Fitting an antibody Fv to a Pseudomonas ABM domain protein

The starting design is an antibody Fv that sits across strands and helices of its target, an ABM domain-containing protein from Pseudomonas. Every structure and every effect on binding described here is computed, not measured.

The target sequence: MLVSAINTVEIHANQGRSNEVGTRLPRMLDVLNSTTPCVAYTFTASKHDNASWIVSGYWQSETQMQAHFSHPELTGFMELLWSGAISHIQFNSFVVDANEVT

The starting design: VH: QVQLVQSGAEVKKPGASVKVSCKAFGYTFTNYFMHWVRQAPGQGLEWVGWILPSINWKNYAQKFQGRVTMTRDTSISTAYMELSRLRSDDTAVYYCARFSISNNARSDGAYWGQGTMVTVSS VL: DIQMTQSPSSVSASVGDRVTIACRASQSVKNFLNWYQQRPGKAPQLLIYAASNLQSGVPSRFSGSGSGTDFTLTINSLQPEDFATYYCQQGKGLPYTFGGGTKLEIK

The predicted pose of the binder on its target:
């Protein structure tokens, strides 16, 4: 499967809340993986502080990626923010170079 | 330092469309939600929707769904709100606003544009 | 949608008075409740964020309290510049919603 688009969510947990974030993220991603046409939804934890994550969604098209931004599970990131579990959140997206298309 | 500058007043006929611009200064435009809020003459505030410029993530209040389109041009740090099939009850001042992205832990401030009067009359 | 109900819709008061404005949410918004002041002909300005925190530059005569569904804005010792309209706004759930406003008028 070719990946043509990627979305990311950078997350920093508040002191003492990283276990809560680390428990909730896999549950959210299981829902996104099972209910969207993504290639994959994954996360990577930082080795150095154990309180930062990069969540990544991988998509065959920018259209599919954009359509999923209406998915209700994404409100879970805002819930983490207002609950005080995280102190920082940053959303980004990227389009992969089209010359890699067969 | 942070400033939101909106396009000028508009007079439209029913059935037309209007597109209001909001240019951002003094902060990283792509990192913050941009909200649109309107106020009919003598009335209260009504949230229209928001856009997150970095990922083009949008949400509209149900009453505007199908008539409103929010866009942005990140190269000029400008957000847009377009409202179609205008009616006389769309006559209002339209504000863009940057609310804080942080809800609890700290406030980065809230900043509003000067407002754009849109008058819809036959 | 979360409905926000403000009371009273208007109040007349004198300089030096203490005024209390109420805001009630149709369901819990926890502490995600902002208060705005709007002077005639101006854009709204943030006074209170997260129910009880003063925005930078806001005089200490303003205070906010409450959580869940019931919130209060209090203005101690009214000043001439405080005669304006006040709005609460919930930020917990989309769509964000405002109260109907409370117009504070000079007696």
């Amino acid at each position: 499967m070719l990946v043509s688009a990627i979305n990311t969510v950078e997350i920093h947990a508040n002191q003492g809340r990283s276990n809560e974030v680390g428990t909730r993220l896999p549950r959210m991603l299981d829902v996104l993986n099972s209910t969207t046409p993504c290639v994959a939804y994954t996360f990577t934890a930082s080795k150095h502080d154990n309180a930062s994550w990069i969540v990544s969604g991988y998509w065959q098209s920018e259209t599919q990626m954009q359509a999923h931004f209406s998915h209700p599970e994404l409100t879970g990131f805002m819930e983490l923010l207002w609950s005080g579990a995280i102190s920082h959140i940053q959303f980004n997206s990227f389009v992969v170079d089209a010359n890699e298309v067969t | 330092q942070v400033q939101l500058v909106q396009s000028g007043a508009e007079v439209k006929k029913p059935g037309a469309s209007v597109k209001v611009s909001c240019k951002a200064f003094g902060y990283t435009f792509t990192n913050y939600f941009m909200h649109w809020v309107r106020q009919a003459p003598g009335q209260g505030l009504e949230w229209v929707g928001w856009i997150l410029p970095s990922i083009n993530w949008k949400n509209y209040a149900q009453k505007f769904q199908g008539r409103v389109t929010m866009t942005r041009d990140t190269s000029i740090s400008t957000a847009y709100m377009e409202l179609s099939r205008l009616r006389s009850d769309d006559t209002a001042v339209y504000y863009c606003a940057r609310f804080s992205i942080s809800n609890n832990a700290r406030s980065d401030g809230a900043y509003w544009g000067q407002g754009t009067m849109v008058t819809v009359s036959s | 949608d979360i409905q926000m109900t403000q009371s009273p819709s208007s109040v007349s008061a004198s300089v030096g008075d203490r005024v209390t404005i109420a805001c009630r949410a149709s369901q819990s918004v926890k502490n995600f409740l902002n208060w705005y002041q709007q002077r005639p002909g101006k854009a709204p300005q943030l006074l209170i964020y997260a129910a009880s925190n003063l925005q930078s530059g806001v005089p200490s005569r303003f205070s906010g309290s409450g959580s869940g569904t019931d919130f209060t804005l209090t203005i101690n010792s009214l000043q001439p510049e405080d005669f304006a309209t006040y709005y609460c706004q919930q930020g917990k759930g989309l769509p964000y919603t405002f109260g109907g406003g409370t117009k504070l008028e000079i007696k």

Numbering is sequential along each chain. Binder residues are labelled heavy or light, and unlabelled residues belong to the target. In CDR-H2, heavy Leu52, Ser54, Ile55 and Trp57 gather around the target's Phe91, a strand residue. Heavy Asn31 hydrogen-bonds to the target's Gln90, and light Phe32 rests against Trp82 on a target helix. Each variant is made from, and compared with, the best design so far, called the reference.

We begin with tryptophan in place of light Phe32, the CDR-L1 residue against Trp82. Carrying this edit, the Fv is predicted to bind about as well as the reference. The new ring lies against Glu79 and Ser83 instead, apparently trading one contact for others of similar worth. The edit is not kept.

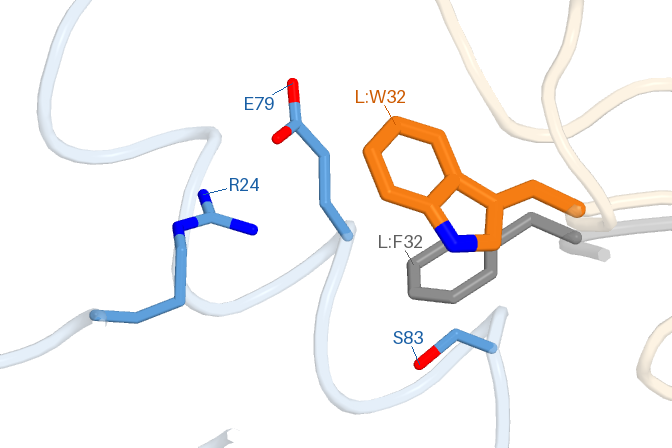
Tryptophan in place of light Phe32 near Arg24, Glu79 and Ser83, with the old side chain gray, the new one orange and target residues blue. The close-ups each come from a single predicted structure, whose polar contacts are dashed; the discussion ignores those that don't recur across predictions.

Consider glutamine in place of heavy Asn31, the CDR-H1 partner of Gln90. Relative to the reference, predicted affinity is neither raised nor lowered. The longer amide only grazes Gln90, which suggests that the original hydrogen bond contributes little. The reference stands.

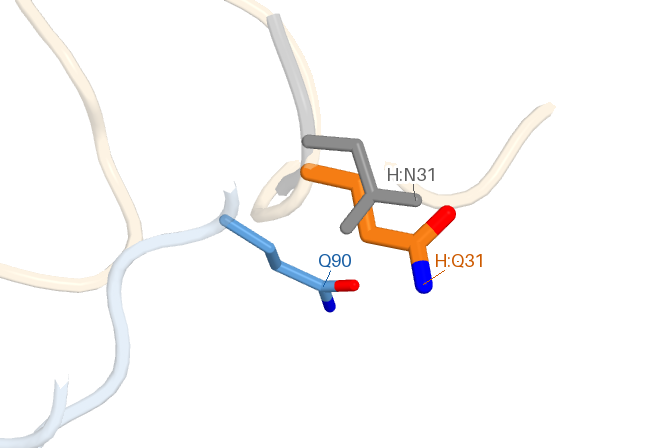
Glutamine in place of heavy Asn31, beside the target's Gln90.

Heavy Ile55 lies against Phe69, Phe91, Asn92 and Ser93 of the target, and its backbone hydrogen-bonds to Gln66. Glutamate in its place: a far worse binder, by prediction. No reliable bound arrangement emerges. A likely reason is the cost of stripping water from a carboxylate to set it beside aromatic rings.

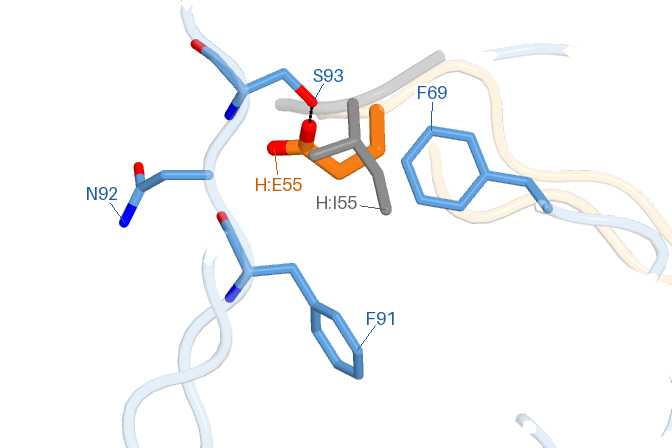
Glutamate in place of heavy Ile55, with the target's Phe69, Phe91, Asn92 and Ser93.

Next come leucine in place of heavy Ile55, glutamate in place of heavy Ser102 and methionine in place of heavy Asn104. The latter two sit in CDR-H3, where the serine has no lasting contact and the asparagine brushes Gly84. Carrying these edits, the binder is expected to be weaker than the reference. Its placement is uncertain, and no single edit can be blamed.

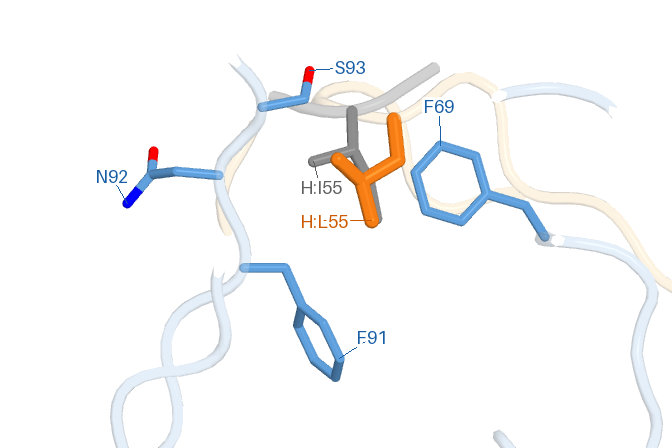
Leucine in place of heavy Ile55, with the target's Phe69, Phe91, Asn92 and Ser93.

Consider valine in place of heavy Ser54, which hydrogen-bonds to the Phe91 backbone, along with glutamate in place of heavy Ser102 and tyrosine in place of heavy Asn104. Modelled affinity is essentially unchanged, so the starting design remains the reference. The binder shifts, with valine against Phe91, glutamate just reaching Leu81 and tyrosine finding no steady partner. New packing may offset the lost hydrogen bond.

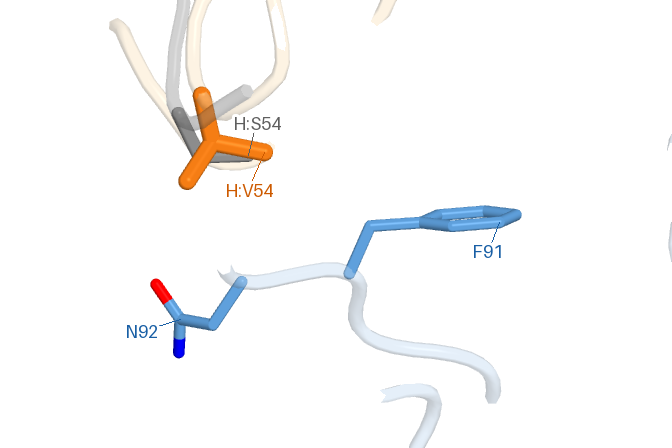
Valine in place of heavy Ser54, beside the target's Phe91 and Asn92.

Heavy Ile101 in CDR-H3 lightly touches the target's Leu81 and Ile89. Valine in its place, with threonine in place of both heavy Asn31 and heavy Ser102: a worse predicted binder. The variant cannot be placed with confidence, so contacts do not explain the loss.

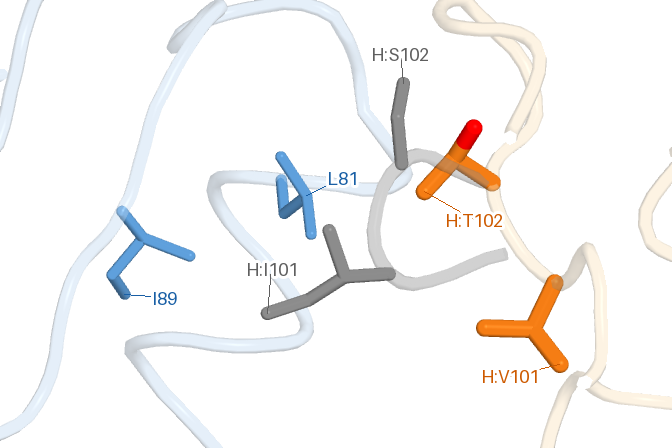
Valine in place of heavy Ile101 and threonine in place of heavy Ser102, overlaid on the reference pose near Leu81 and Ile89.

Now take tryptophan in place of both heavy Ile55, beside Phe69 and Phe91, and light Phe32, beside Trp82. Carrying the pair, the binder is predicted to be stronger, and it becomes the reference. The Fv resettles. Heavy Trp55 spans the target's Val9, Phe69, Leu74 and Phe91 and hydrogen-bonds to the Asn92 backbone. Light Trp32 meets Leu81 and Trp82, bonding to the latter's backbone. The heavy Ser54 backbone gains a hydrogen bond to Ser93 and light Leu94 reaches Trp82, while heavy Trp57 loses its packing against Phe69.

Since the light edit alone changed little, the gain probably comes from heavy Trp55, by itself or in partnership. An indole offers both a broad nonpolar face and a hydrogen-bond donor, which plausibly suits a hydrophobic patch bordered by backbone.

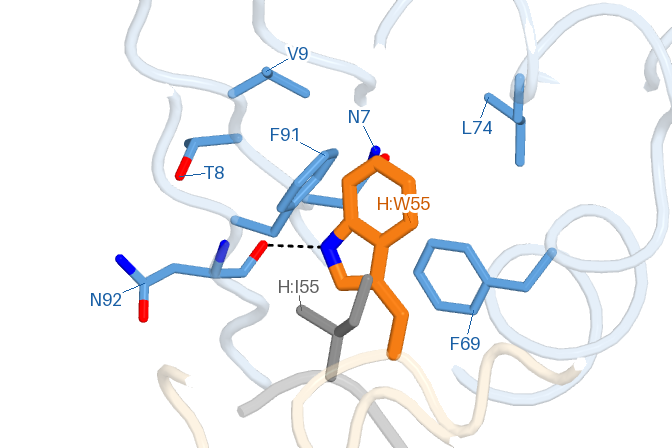
Tryptophan in place of heavy Ile55, among the target's Val9, Phe69, Leu74, Phe91 and Asn92.

Consider valine in place of heavy Trp55 on that patch, with histidine in place of heavy Arg106, which has no steady contact. Relative to the reference, predicted affinity is sharply lowered. Valine still meets Phe69 and Phe91 but gives up Val9, Leu74 and the hydrogen bond, and histidine finds no partner. Heavy Phe33 also loses Phe91, and light Trp32 exchanges Leu81 for Ser83. Valine may simply be too small, though the edits are not separated.

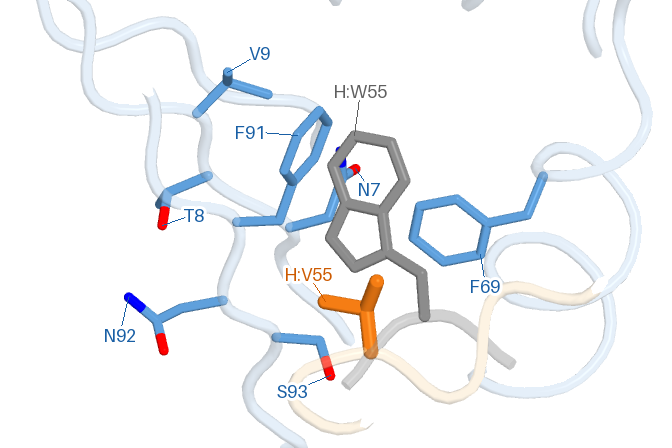
Valine in place of heavy Trp55, with the target's Val9, Phe69, Phe91 and Asn92.

Aspartate in place of heavy Trp55, alone on the same patch: a far worse binder in the prediction. No dependable pose is found. As with glutamate, the likely trouble is a charge facing nonpolar surface, here compounded by losing the large ring.

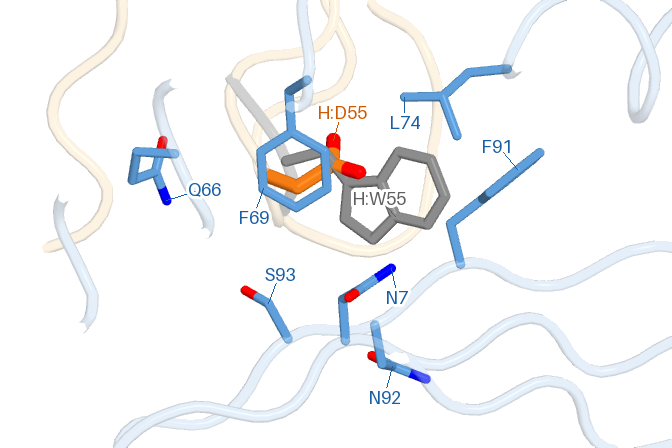
Aspartate in place of heavy Trp55, overlaid on the reference pose near Phe69, Leu74 and Phe91.

In the current reference, heavy Ile101 rests against Ile89. Carrying leucine in its place, the binder is computed to be stronger, and the edit is carried forward. Leucine only skims His88 and Ile89, so the contacts do not account for the gain. Moving the side chain's branch away from the backbone may let the loop sit more comfortably.

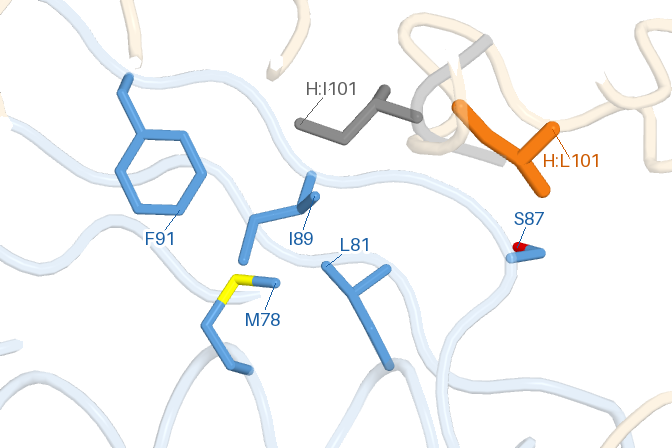
Leucine in place of heavy Ile101, with the target's Met78, Leu81, Ile89 and Phe91.

Consider isoleucine in place of heavy Trp55, phenylalanine in place of light Trp32 and proline in place of light Leu94. Here the first covers the Phe91 patch, the second touches Glu79, Trp82 and Ser83, and the third has no stable contact. Predicted affinity falls far below that of the reference. Isoleucine misses Asn7, Val9 and the Asn92 hydrogen bond, phenylalanine misses Glu79, and proline engages nothing. Heavy Phe33 again loses Phe91. Undoing the tryptophan pair is a plausible cause, although proline could also distort CDR-L3.

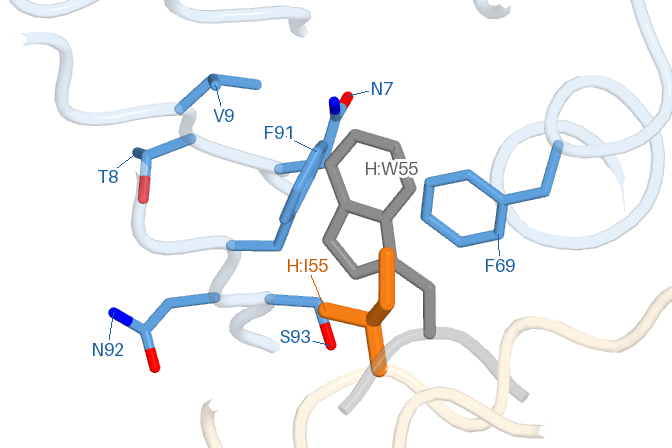
Isoleucine in place of heavy Trp55, with the target's Asn7, Val9, Phe69, Phe91 and Asn92.

Heavy Asn104 now makes glancing contact with the target's Ser87 and His88. Tryptophan in its place: a worse binder, as modelled. Yet the ring lies against Asn14, Gly84 and Ser87. These small or polar partners may repay little of the cost of accommodating it. More contact need not mean a better design.

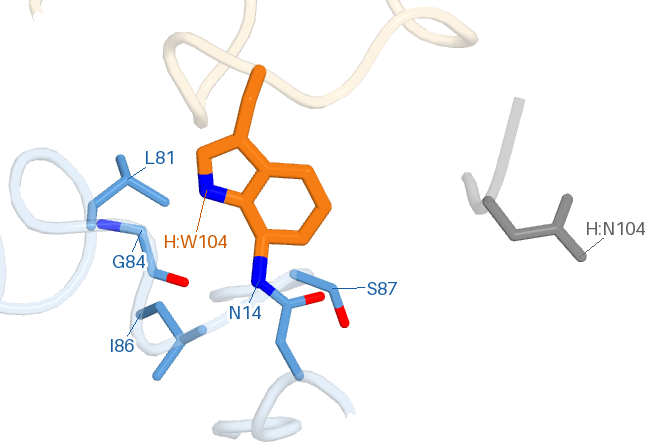
Tryptophan in place of heavy Asn104, near the target's Asn14, Gly84 and Ser87.

Take leucine in place of heavy Thr30, threonine in place of light Lys30 and arginine in place of light Lys92. The old threonine grazes Phe91, and neither lysine holds a contact. Carrying these edits, the binder is expected to be stronger, and all three enter the reference. Light Arg92 forms a salt bridge with Glu79 and leans on Trp82. Light Thr30 brushes Trp82, and heavy Leu30 has no steady partner. Trp82 also gains a hydrogen bond from the light Gly91 backbone while losing its packing with light Tyr96. Arginine's flat, charged tip suits an acid beside an aromatic ring, but its share of the gain is not isolated.

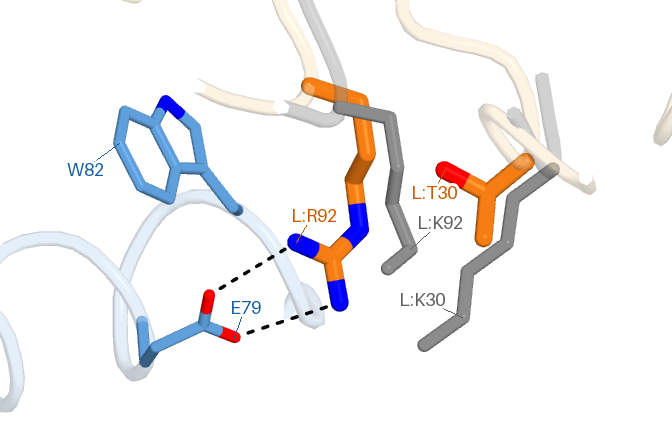
Arginine in place of light Lys92 and threonine in place of light Lys30, with the target's Glu79 and Trp82.

Consider threonine in place of heavy Ser54, glutamine in place of heavy Trp55 and phenylalanine in place of light Tyr96. The serine hydrogen-bonds to Phe91 and Ser93, the tryptophan covers its patch, and the tyrosine just reaches Trp82. Predicted affinity is greatly lowered, and no clear pose emerges. Losing the indole would fit the earlier results, though the other edits may contribute.

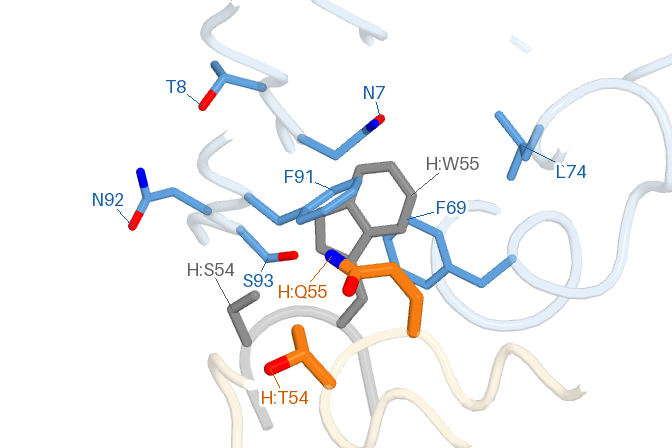
Glutamine in place of heavy Trp55 and threonine in place of heavy Ser54, near the target's Phe69, Phe91, Asn92 and Ser93.

Heavy Phe33 contacts the target's Met78 and Phe91, heavy Leu101 now rests on Leu81, and heavy Asn104 skims Ser87. Tyrosine, arginine and histidine in their respective places: a far worse predicted binder. The pose is unresolved, but added polarity at two nonpolar contacts is a reasonable suspect.

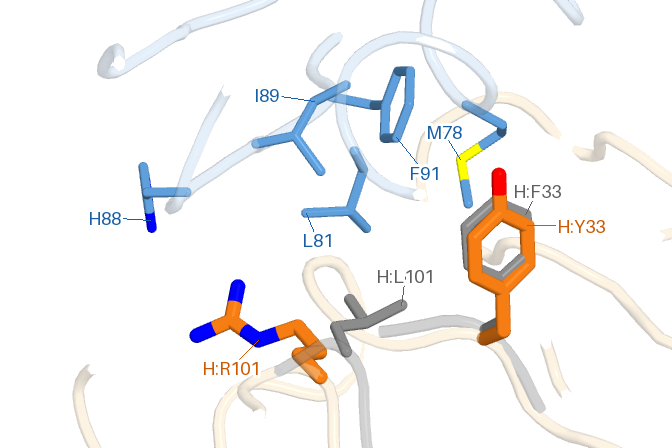
Arginine in place of heavy Leu101 and tyrosine in place of heavy Phe33, overlaid on the reference pose near Met78, Leu81 and Phe91.

Next are isoleucine in place of heavy Leu52, which touches Phe91, tyrosine in place of heavy Leu101, which touches Leu81, and phenylalanine in place of light Arg92, the partner of Glu79 and Trp82. Carrying these, the binder is predicted to be much weaker than the reference. It has no trustworthy placement. Phenylalanine cannot make the salt bridge and tyrosine may crowd its site, but the causes cannot be disentangled.

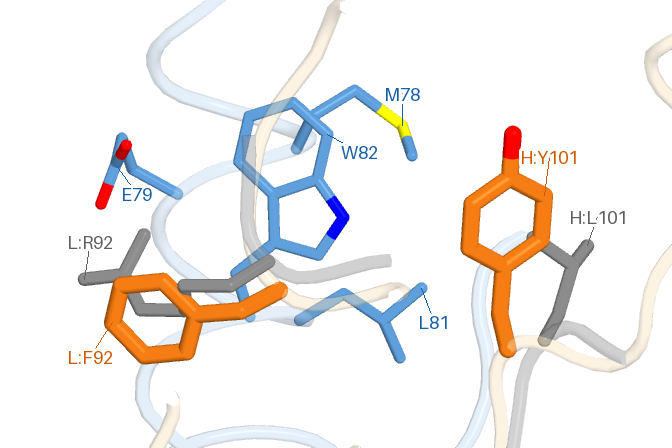
Phenylalanine in place of light Arg92 and tyrosine in place of heavy Leu101, overlaid on the reference pose near Glu79, Leu81 and Trp82.

Consider arginine in place of heavy Phe33, which lies against Met78 and Phe91, with glutamine in place of light Tyr96, at the fringe of Trp82. Relative to the reference, computed affinity is steeply lowered. The bound arrangement is again uncertain. A charge probably suits those nonpolar partners poorly, and removing either ring could also unsettle the binder's own loops.

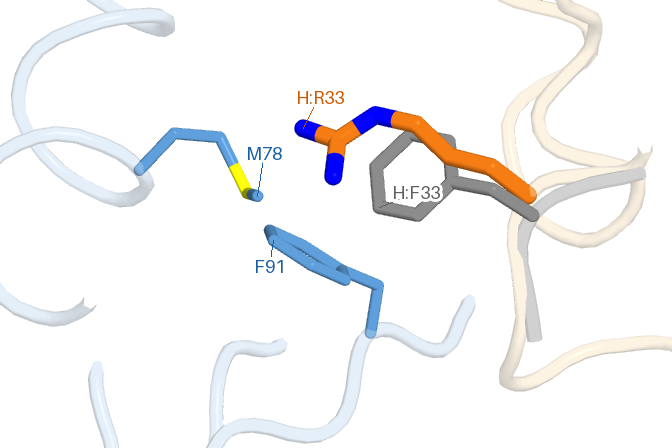
Arginine in place of heavy Phe33, overlaid on the reference pose near Met78 and Phe91.

The best design overall carries heavy Leu30, Trp55 and Leu101 with light Thr30, Trp32 and Arg92. It is predicted to bind far better than the starting design, and its interface is modelled with confidence.

Its sequence: VH: QVQLVQSGAEVKKPGASVKVSCKAFGYTFLNYFMHWVRQAPGQGLEWVGWILPSWNWKNYAQKFQGRVTMTRDTSISTAYMELSRLRSDDTAVYYCARFSLSNNARSDGAYWGQGTMVTVSS VL: DIQMTQSPSSVSASVGDRVTIACRASQSVTNWLNWYQQRPGKAPQLLIYAASNLQSGVPSRFSGSGSGTDFTLTINSLQPEDFATYYCQQGRGLPYTFGGGTKLEIK

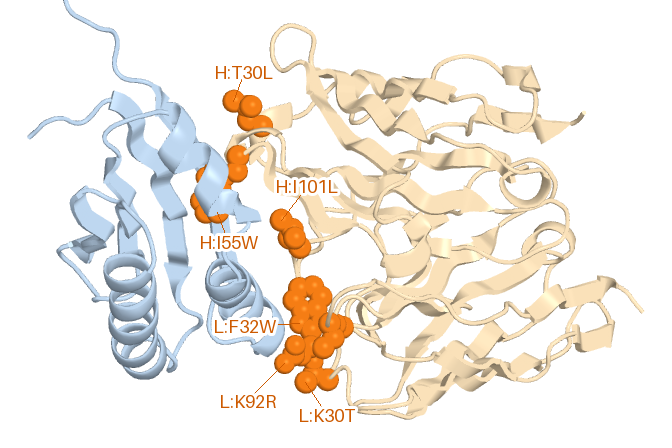
The whole final complex, with the target pale blue, the binder pale orange and side chains that differ from the start as orange spheres.

The predictions favor a binder that covers the nonpolar surface around the target's Phe91 while hydrogen-bonding to nearby backbone. The clearest preference is for tryptophan at heavy 55, which reaches Val9, Phe69 and Leu74 as well and bonds to Asn92. Heavy Phe33, Trp50, Leu52 and Trp57 supply aromatic and aliphatic packing across the target's Met78 and Phe91, and heavy Ser54 adds hydrogen bonds along the strand. At heavy 101, beside Leu81, leucine is preferred to isoleucine.

On the helix, the favored design surrounds Trp82 with light Trp32, Gly91, Arg92 and Leu94, and offers Glu79 a positive charge, although the light edits are supported only in combination. The predictions argue against acids at heavy 55 and tryptophan at heavy 104. Less directly, from variants with several edits, they also argue against smaller side chains at heavy 55, polar or charged ones at heavy 33 and 101, and giving up the arginine at light 92.